A nanobody against a Nocardia immunity protein

A histidine sat on one of the target's strands, in a site it shared with several leucines and glutamates. The target was immunity protein 8 of a polymorphic toxin system from Nocardia, and the binder was a nanobody of 116 residues. None of these designs was made or tested, so every structure and outcome is a prediction.

The target sequence: MFRKSLAIIGHAAPKSPNAVRVLATDRETAYSHCRPPLPPHLACDPPEDTVHAAIRHLLTPDIDPATFSQDNGDFMFLVEMLAGPADGSGEESFQFEVCTPGWLHERVRREGPVTGRHQVIVDSFDWPALQGFFQRLVTRCSGADWREVATKLGRYGHWEFEDYTPGPDNI

The starting nanobody: EVQLVESGGGLVQAGGSLGLSCSASGLTFSIDLLGWYRQAPGKQREFVARIDEEGYAKYADTVKGRFTISRDNAKNTVYLQMNSLKPEDTAVYYCSSVTEDSRQYWGQGTLVTVSS

Co-folded model of the target and the binder:
Amino acid sequence: MFRKSLAIIGHAAPKSPNAVRVLATDRETAYSHCRPPLPPHLACDPPEDTVHAAIRHLLTPDIDPATFSQDNGDFMFLVEMLAGPADGSGEESFQFEVCTPGWLHERVRREGPVTGRHQVIVDSFDWPALQGFFQRLVTRCSGADWREVATKLGRYGHWEFEDYTPGPDNI
Amino acid sequence: EVQLVESGGGLVQAGGSLGLSCSASGLTFSIDLLGWYRQAPGKQREFVARIDEEGYAKYADTVKGRFTISRDNAKNTVYLQMNSLKPEDTAVYYCSSVTEDSRQYWGQGTLVTVSS
Repeated sequence: MFRKSLAIIGHAAPKSPNAVRVLATDRETAYSHCRPPLPPHLACDPPEDTVHAAIRHLLTPDIDPATFSQDNGDFMFLVEMLAGPADGSGEESFQFEVCTPGWLHERVRREGPVTGRHQVIVDSFDWPALQGFFQRLVTRCSGADWREVATKLGRYGHWEFEDYTPGPDNI
Repeated sequence: EVQLVESGGGLVQAGGSLGLSCSASGLTFSIDLLGWYRQAPGKQREFVARIDEEGYAKYADTVKGRFTISRDNAKNTVYLQMNSLKPEDTAVYYCSSVTEDSRQYWGQGTLVTVSS
């Protein structure tokens, strides 16, 4: 039912922003908690699959990864990671600032302390290495349901729903 | 060679409606996603809506319930119906396509201005 194409990074036509799919089907993940029974006739429900993320696309709105060049070696560009449940359909956006230490150093000189949230710090532009980094990141972010996975991914990137907070009665 | 051609931008009063369209041509891979981004002056480009080849649509929270995306796969054309427009919807709207090989292509942009 759900299918996402695995795309191969190729040489791009010039002058277009490019997305590279890191790659990478279904849903119906269910989880149960195991409680050891004293009689073993009702063992814990077998652990259901933990929900894992799959990267649908890695998009670079600012640059073309096939032709990107940085004359002075310092840069920052955006990556929009579209990711969703590995066994399901759909995706959500997690945005990252990919930047060099030199670019970040100048930002700190200009602005003072920064939190560094949602930044991926690299020493050079290496798109295949970045793709591998994002794949490893999503592999670390599993959970009982997609909301838990997305919350974990949101520790690293700007999740499109991260600002939802039910308000306590503070007034 | 790859061309995305937007149309339908313009000036509209707050509360009004506007329809955008975008046709994609010259692609060597199948299109996975068609969508719209927008960029207001001094801001980063932001996601508005996207739709896959099966018709599953996704929207930014700021436009849900007001905007509707649709696509015609035979024509490689994507549409954005924008209703209940607000001044904060003023931006250059960019058509985007993402092919199966994760190449992203952009149109030239069309300006939408919403006056109060």

Numbering ran sequentially along each chain, without an antibody scheme. At the outset, the binder's D32 in CDR1 and S102 in CDR3 hydrogen-bonded to that histidine, H57. Its R50 and K58 in CDR2 formed salt bridges with target E91 and E92, respectively, and its framework Y37 hydrogen-bonded to target E80.

The first mutant carried R50→T, replacing the arginine that lay against target E91 and paired with its charge. The predicted result was a loss of binding relative to the start, which remained the working design. No reliable pose emerged, but a short, neutral threonine presumably could not replace the salt bridge.

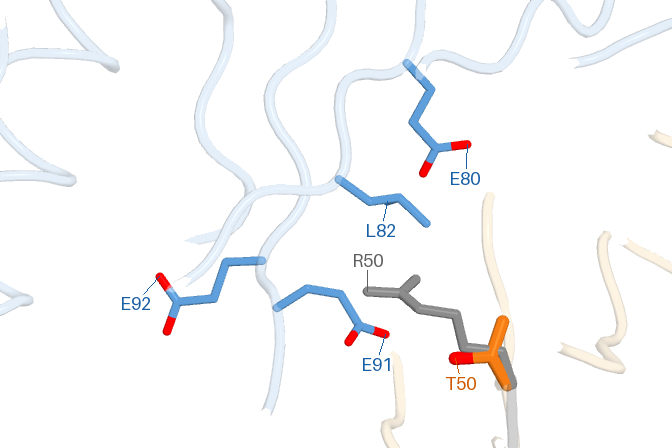
R50→T laid onto the earlier pose, with the old side chain in gray, the new in orange, and target E80, L82, E91 and E92 in blue. Dashes in these pictures mark polar contacts in a single prediction; the text follows the consensus of the predictions, so the two can differ.

E100→L altered a CDR3 residue with no lasting target contact. In its presence, modelled binding appeared enhanced, and this became the working design. The leucine found no steady partner either, but the pose shifted: binder R50 gained a salt bridge to target E80 and stopped packing on E91, while binder K58 lost its bridge to target E92. Shedding a negative charge may have suited this acidic site.

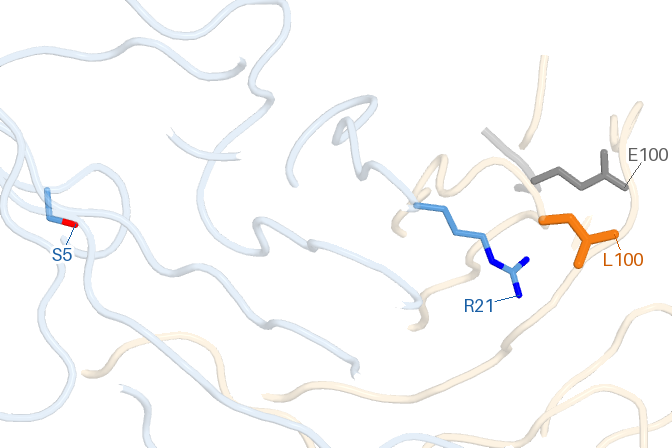
E100→L, shown with target S5 and R21.

In K58→R/S102→L, the old lysine had hydrogen-bonded to the backbone of target E91, and the serine had bonded to and rested on H57. The pair rendered the binder less sticky in the prediction and was dropped. The arginine kept the backbone bond and added a salt bridge to target E160, but the leucine only grazed H57, and binder V98 slipped off target L59. Those losses may have outweighed the gains.

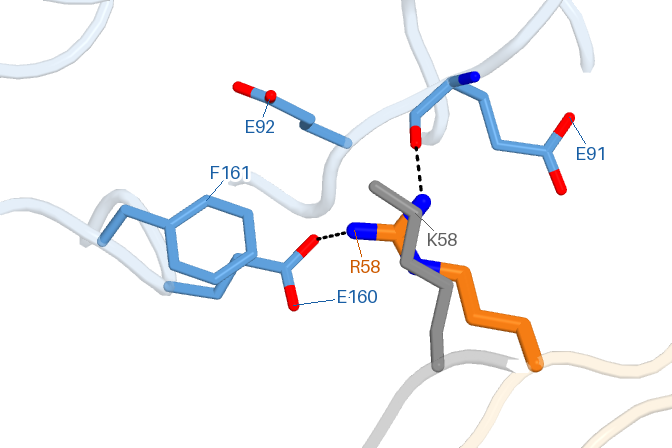
K58→R, shown with target E91, E92, E160 and F161.

L33→I/S102→L replaced the same serine along with a CDR1 leucine that brushed target H57, L82 and E91. This mutant lost a great deal of predicted affinity and was set aside. It had no trustworthy pose, so contacts could not explain the loss.

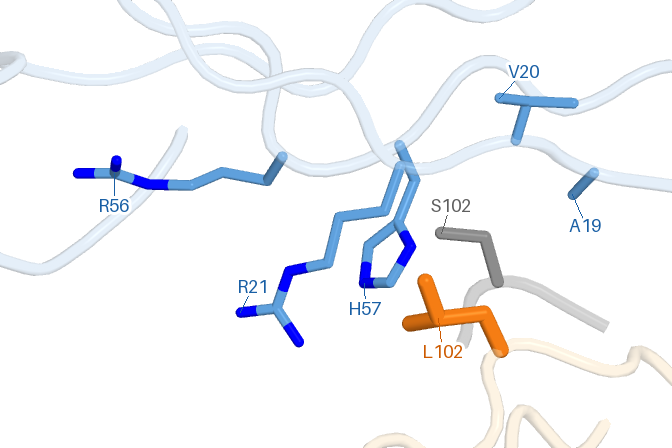
S102→L laid onto the earlier pose, with target A19, V20, R21, R56 and H57.

Consider D32→M/R103→L, which replaced the aspartate bonded to target H57 and a CDR3 arginine with no steady partner. It worsened computed binding sharply and was not kept. No pose was dependable. Methionine probably could not reproduce the hydrogen bond, though neither change was tried alone.

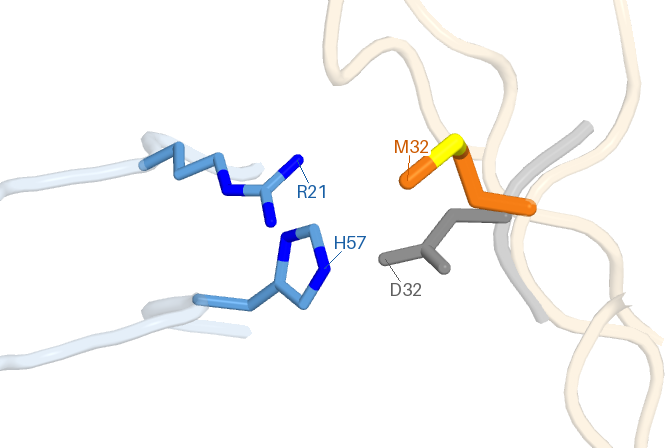
D32→M laid onto the earlier pose, with target R21 and H57.

Binding was next examined for S102→L alone, removing the serine's hydroxyl from target H57, and the predicted result was a loss, leaving the working design in place. The leucine settled against target R21 instead. Binder Q104 gained bonds to the backbone of target L58 and T60, but binder V98 again left target L59. Position 102 seemed to need a polar partner for the histidine.

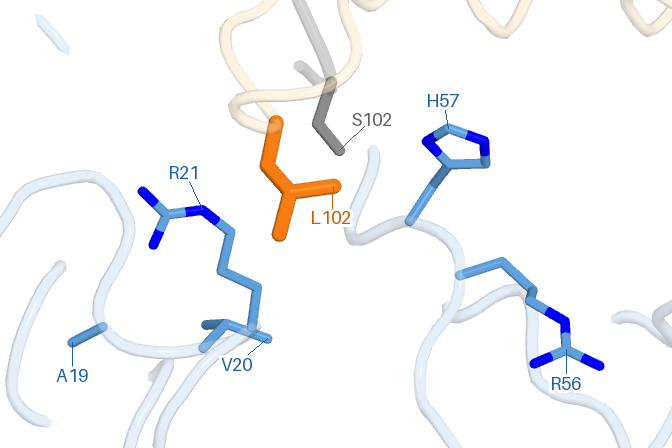
S102→L, shown with target A19, V20, R21, R56 and H57.

D52→N neutralized a CDR2 aspartate that had no regular contact with the target. With it, predicted binding appeared about the same, and the working design stood. The pose shifted, but the asparagine also stayed clear of the target, which probably explained the indifference.

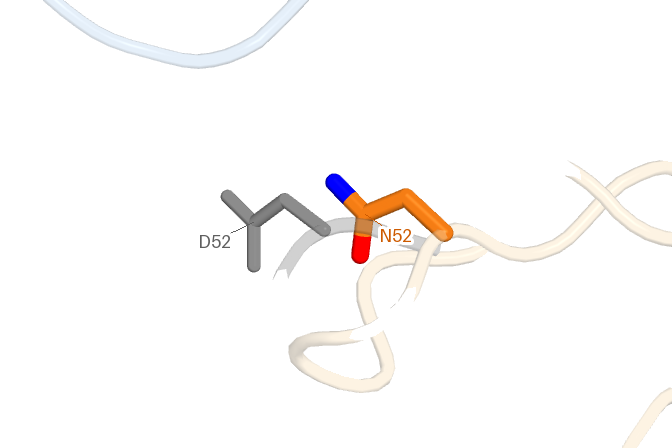
D52→N, with no target residue near enough to draw.

D32→Q/S102→R lengthened both side chains that hydrogen-bonded to target H57. It left the modelled binder less sticky and was discarded. The glutamine hardly reached H57, the arginine held nothing steadily, and binder V98 lost target L59. Longer side chains may have fitted poorly around the histidine.

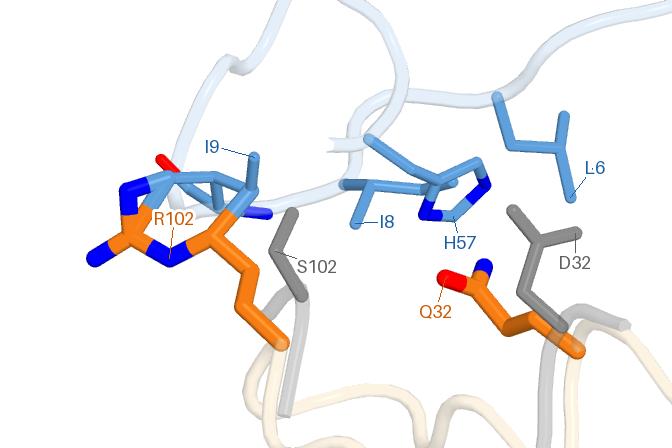
D32→Q/S102→R, with the old binder laid onto the new pose beside target L6, I8, I9 and H57.

L33→Y/S102→D exchanged the leucine that skimmed target H57, L82 and E91, and the serine bonded to H57. The mutant gained predicted affinity and became the working design. The tyrosine packed against those same residues and hydrogen-bonded to E91, while the aspartate preserved the bond to H57. Binder D32 now packed on H57, R50 returned to packing on target E91, and framework R45 bonded to the backbone of target P61. Fuller packing with the histidine still held was a plausible reason, though the credit could not be divided.

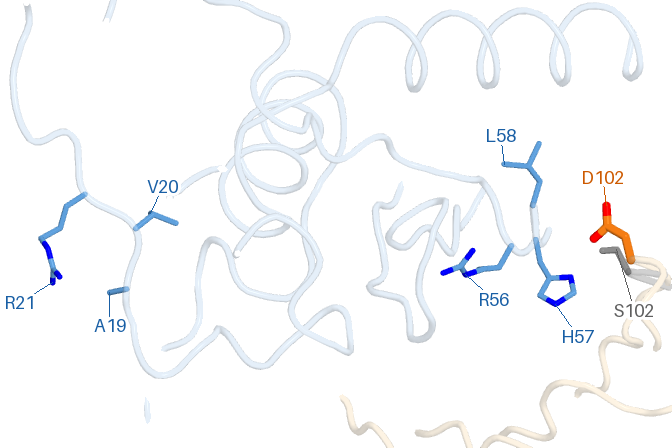
S102→D, shown with target residues including R21, R56, H57 and L58.

Then came R50→W, at an arginine that by now formed salt bridges with target E80, E91 and E160 and leaned on L82 and E91. It worsened expected binding greatly and was rejected. No convincing pose was found. Like threonine, tryptophan lacked the positive charge that this glutamate cluster apparently called for.

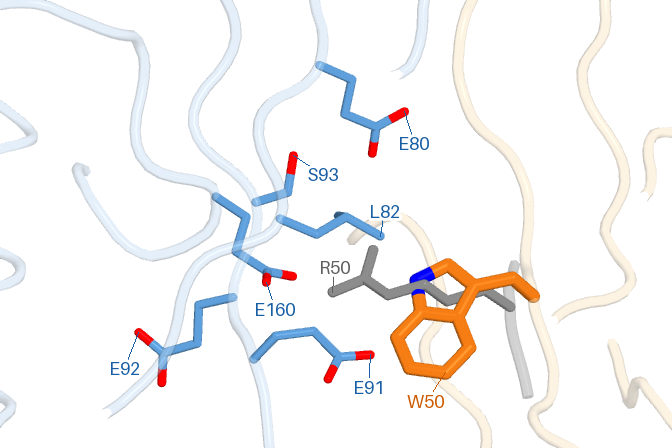
R50→W, shown with target residues including E80, L82, E91 and E160.

Y33→I removed the ring that lay on target H57, L82 and E91, along with its hydrogen bond to E91. The computed result was a gain in binding, and the change was carried forward. The isoleucine packed only on E91, binder R50 stopped packing there, and binder D52 came close to that glutamate's like charge. These contacts did not explain the gain.

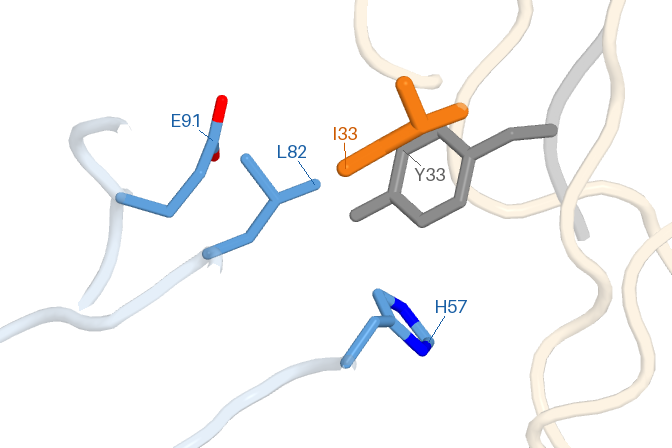
Y33→I, shown with target H57, L82 and E91.

D52→N was tried again, with the aspartate now near target E91. In its presence, predicted binding appeared greatly diminished, so the aspartate stayed. The binder took a different pose, with the asparagine just brushing target S89, G90 and E91. Simple charge repulsion would have suggested the opposite outcome; perhaps the aspartate helped shape CDR2 in this design.

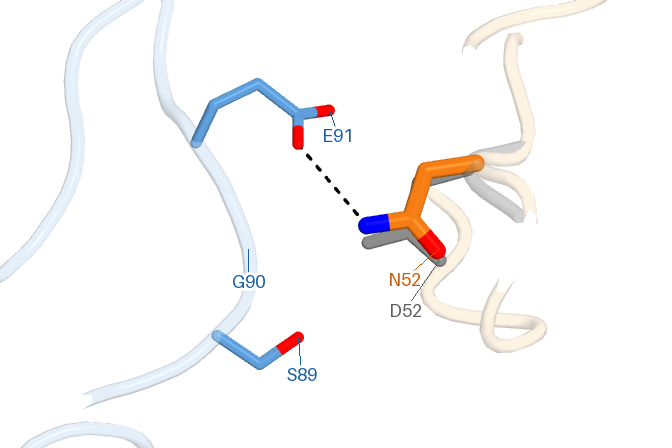
D52→N, with the old binder laid onto the new pose beside target S89, G90 and E91.

D52→N/D102→L replaced both the aspartate near target E91 and the one bonded to H57. It made the binder far less sticky in the prediction and was not adopted. There was no credible pose to inspect, but the loss agreed with the preceding mutant and with leucine's earlier showing at 102.

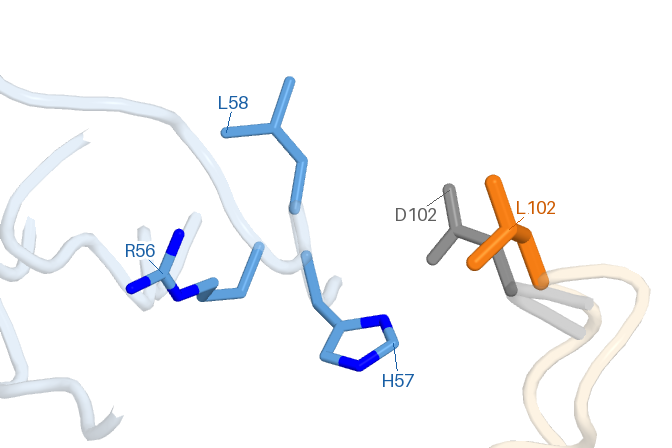
D102→L, shown with target R56, H57 and L58.

E53→D/L100→F changed residues in CDR2 and CDR3, neither in steady contact with the target. This mutant gained modelled affinity and took over as the working design. The pose shifted, and the phenylalanine packed against target L6, in a helix, and A12, in a loop, while the aspartate remained unengaged. The larger ring probably helped by reaching a hydrophobic patch, although it was never tried alone.

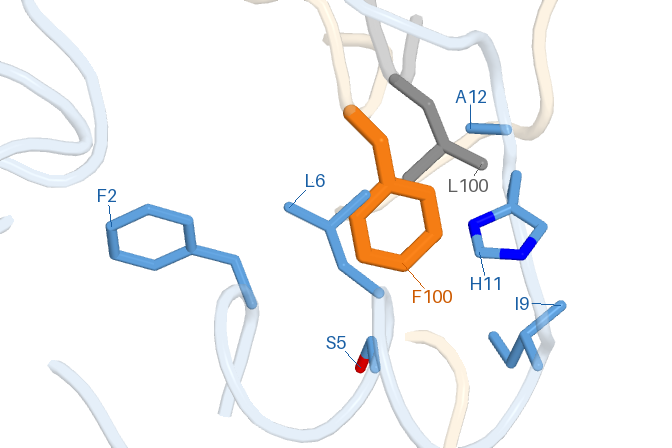
L100→F, shown with target F2, S5, L6, I9, H11 and A12.

Take T99→I/R103→M in CDR3, where the threonine had lightly touched target H57 and the arginine had no stable contact. It worsened predicted binding severely and was left behind. Without a reliable pose the cause stayed unclear, though either residue may have supported the loop's shape.

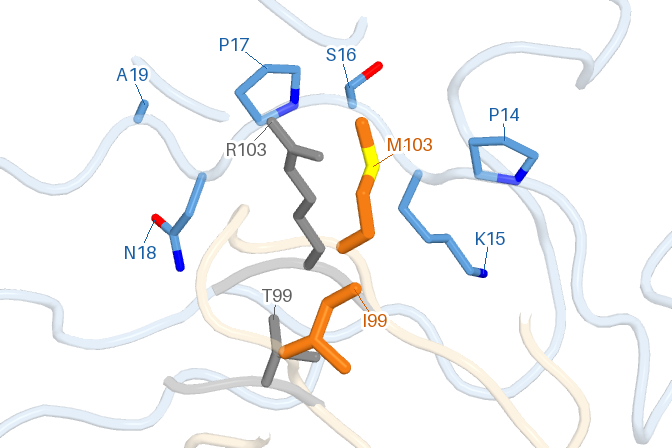
T99→I/R103→M laid onto the earlier pose, with target P14 through A19.

F29→D replaced a CDR1 phenylalanine in only faint contact with target A12. The predicted result was a loss of binding relative to the working design, which was retained. The pose shifted, and the aspartate made no lasting contact. The ring may have mattered chiefly in anchoring its own loop.

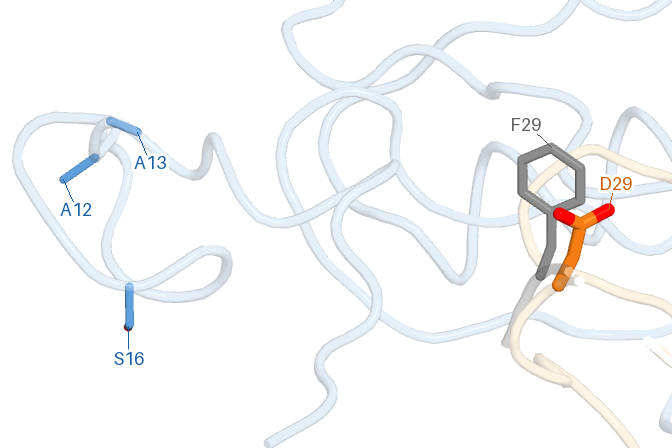
F29→D, shown with target A12, A13 and S16.

The best design overall carried L33→I/E53→D/E100→F/S102→D. Its predicted binding was far better than that of the start, and its interface was modelled with confidence.

Its sequence: EVQLVESGGGLVQAGGSLGLSCSASGLTFSIDILGWYRQAPGKQREFVARIDDEGYAKYADTVKGRFTISRDNAKNTVYLQMNSLKPEDTAVYYCSSVTFDDRQYWGQGTLVTVSS

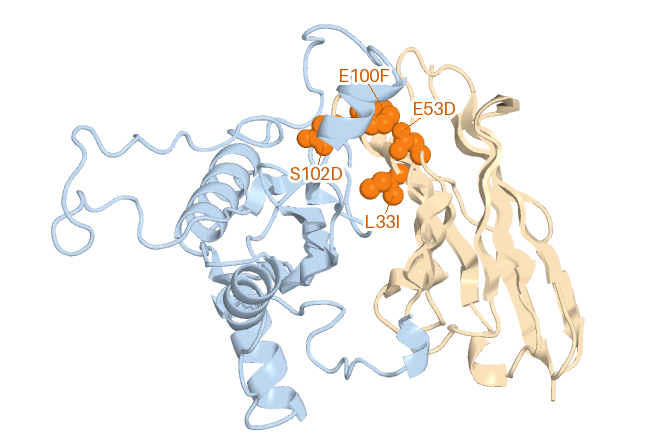
The whole final complex, with the target in pale blue, the binder in pale orange, and side chains that differ from the start as orange spheres.

What, then, did this target want? The predictions favored short polar side chains at binder positions 32 and 102, hydrogen-bonded to target H57, and an arginine at 50 facing target E91 and E160. They favored isoleucine over tyrosine at 33 and, apparently, an aromatic ring at 100 against target L6 and A12. Around these, binder V98 and Q104 held the target's stretch from H57 to T60, binder K58 met target E91 and F161, and framework Y37, Q44, R45 and W106 covered target P61, L78 and E80.

The predictions disfavored removing the charge at binder position 50, placing leucine at 102, lengthening both of the histidine's partners, and putting aspartate at 29. Both pairs of changes that made position 103 hydrophobic also fared badly. Finally, they favored keeping binder D52 once it lay near target E91, even though neutralizing it had looked harmless in an earlier design.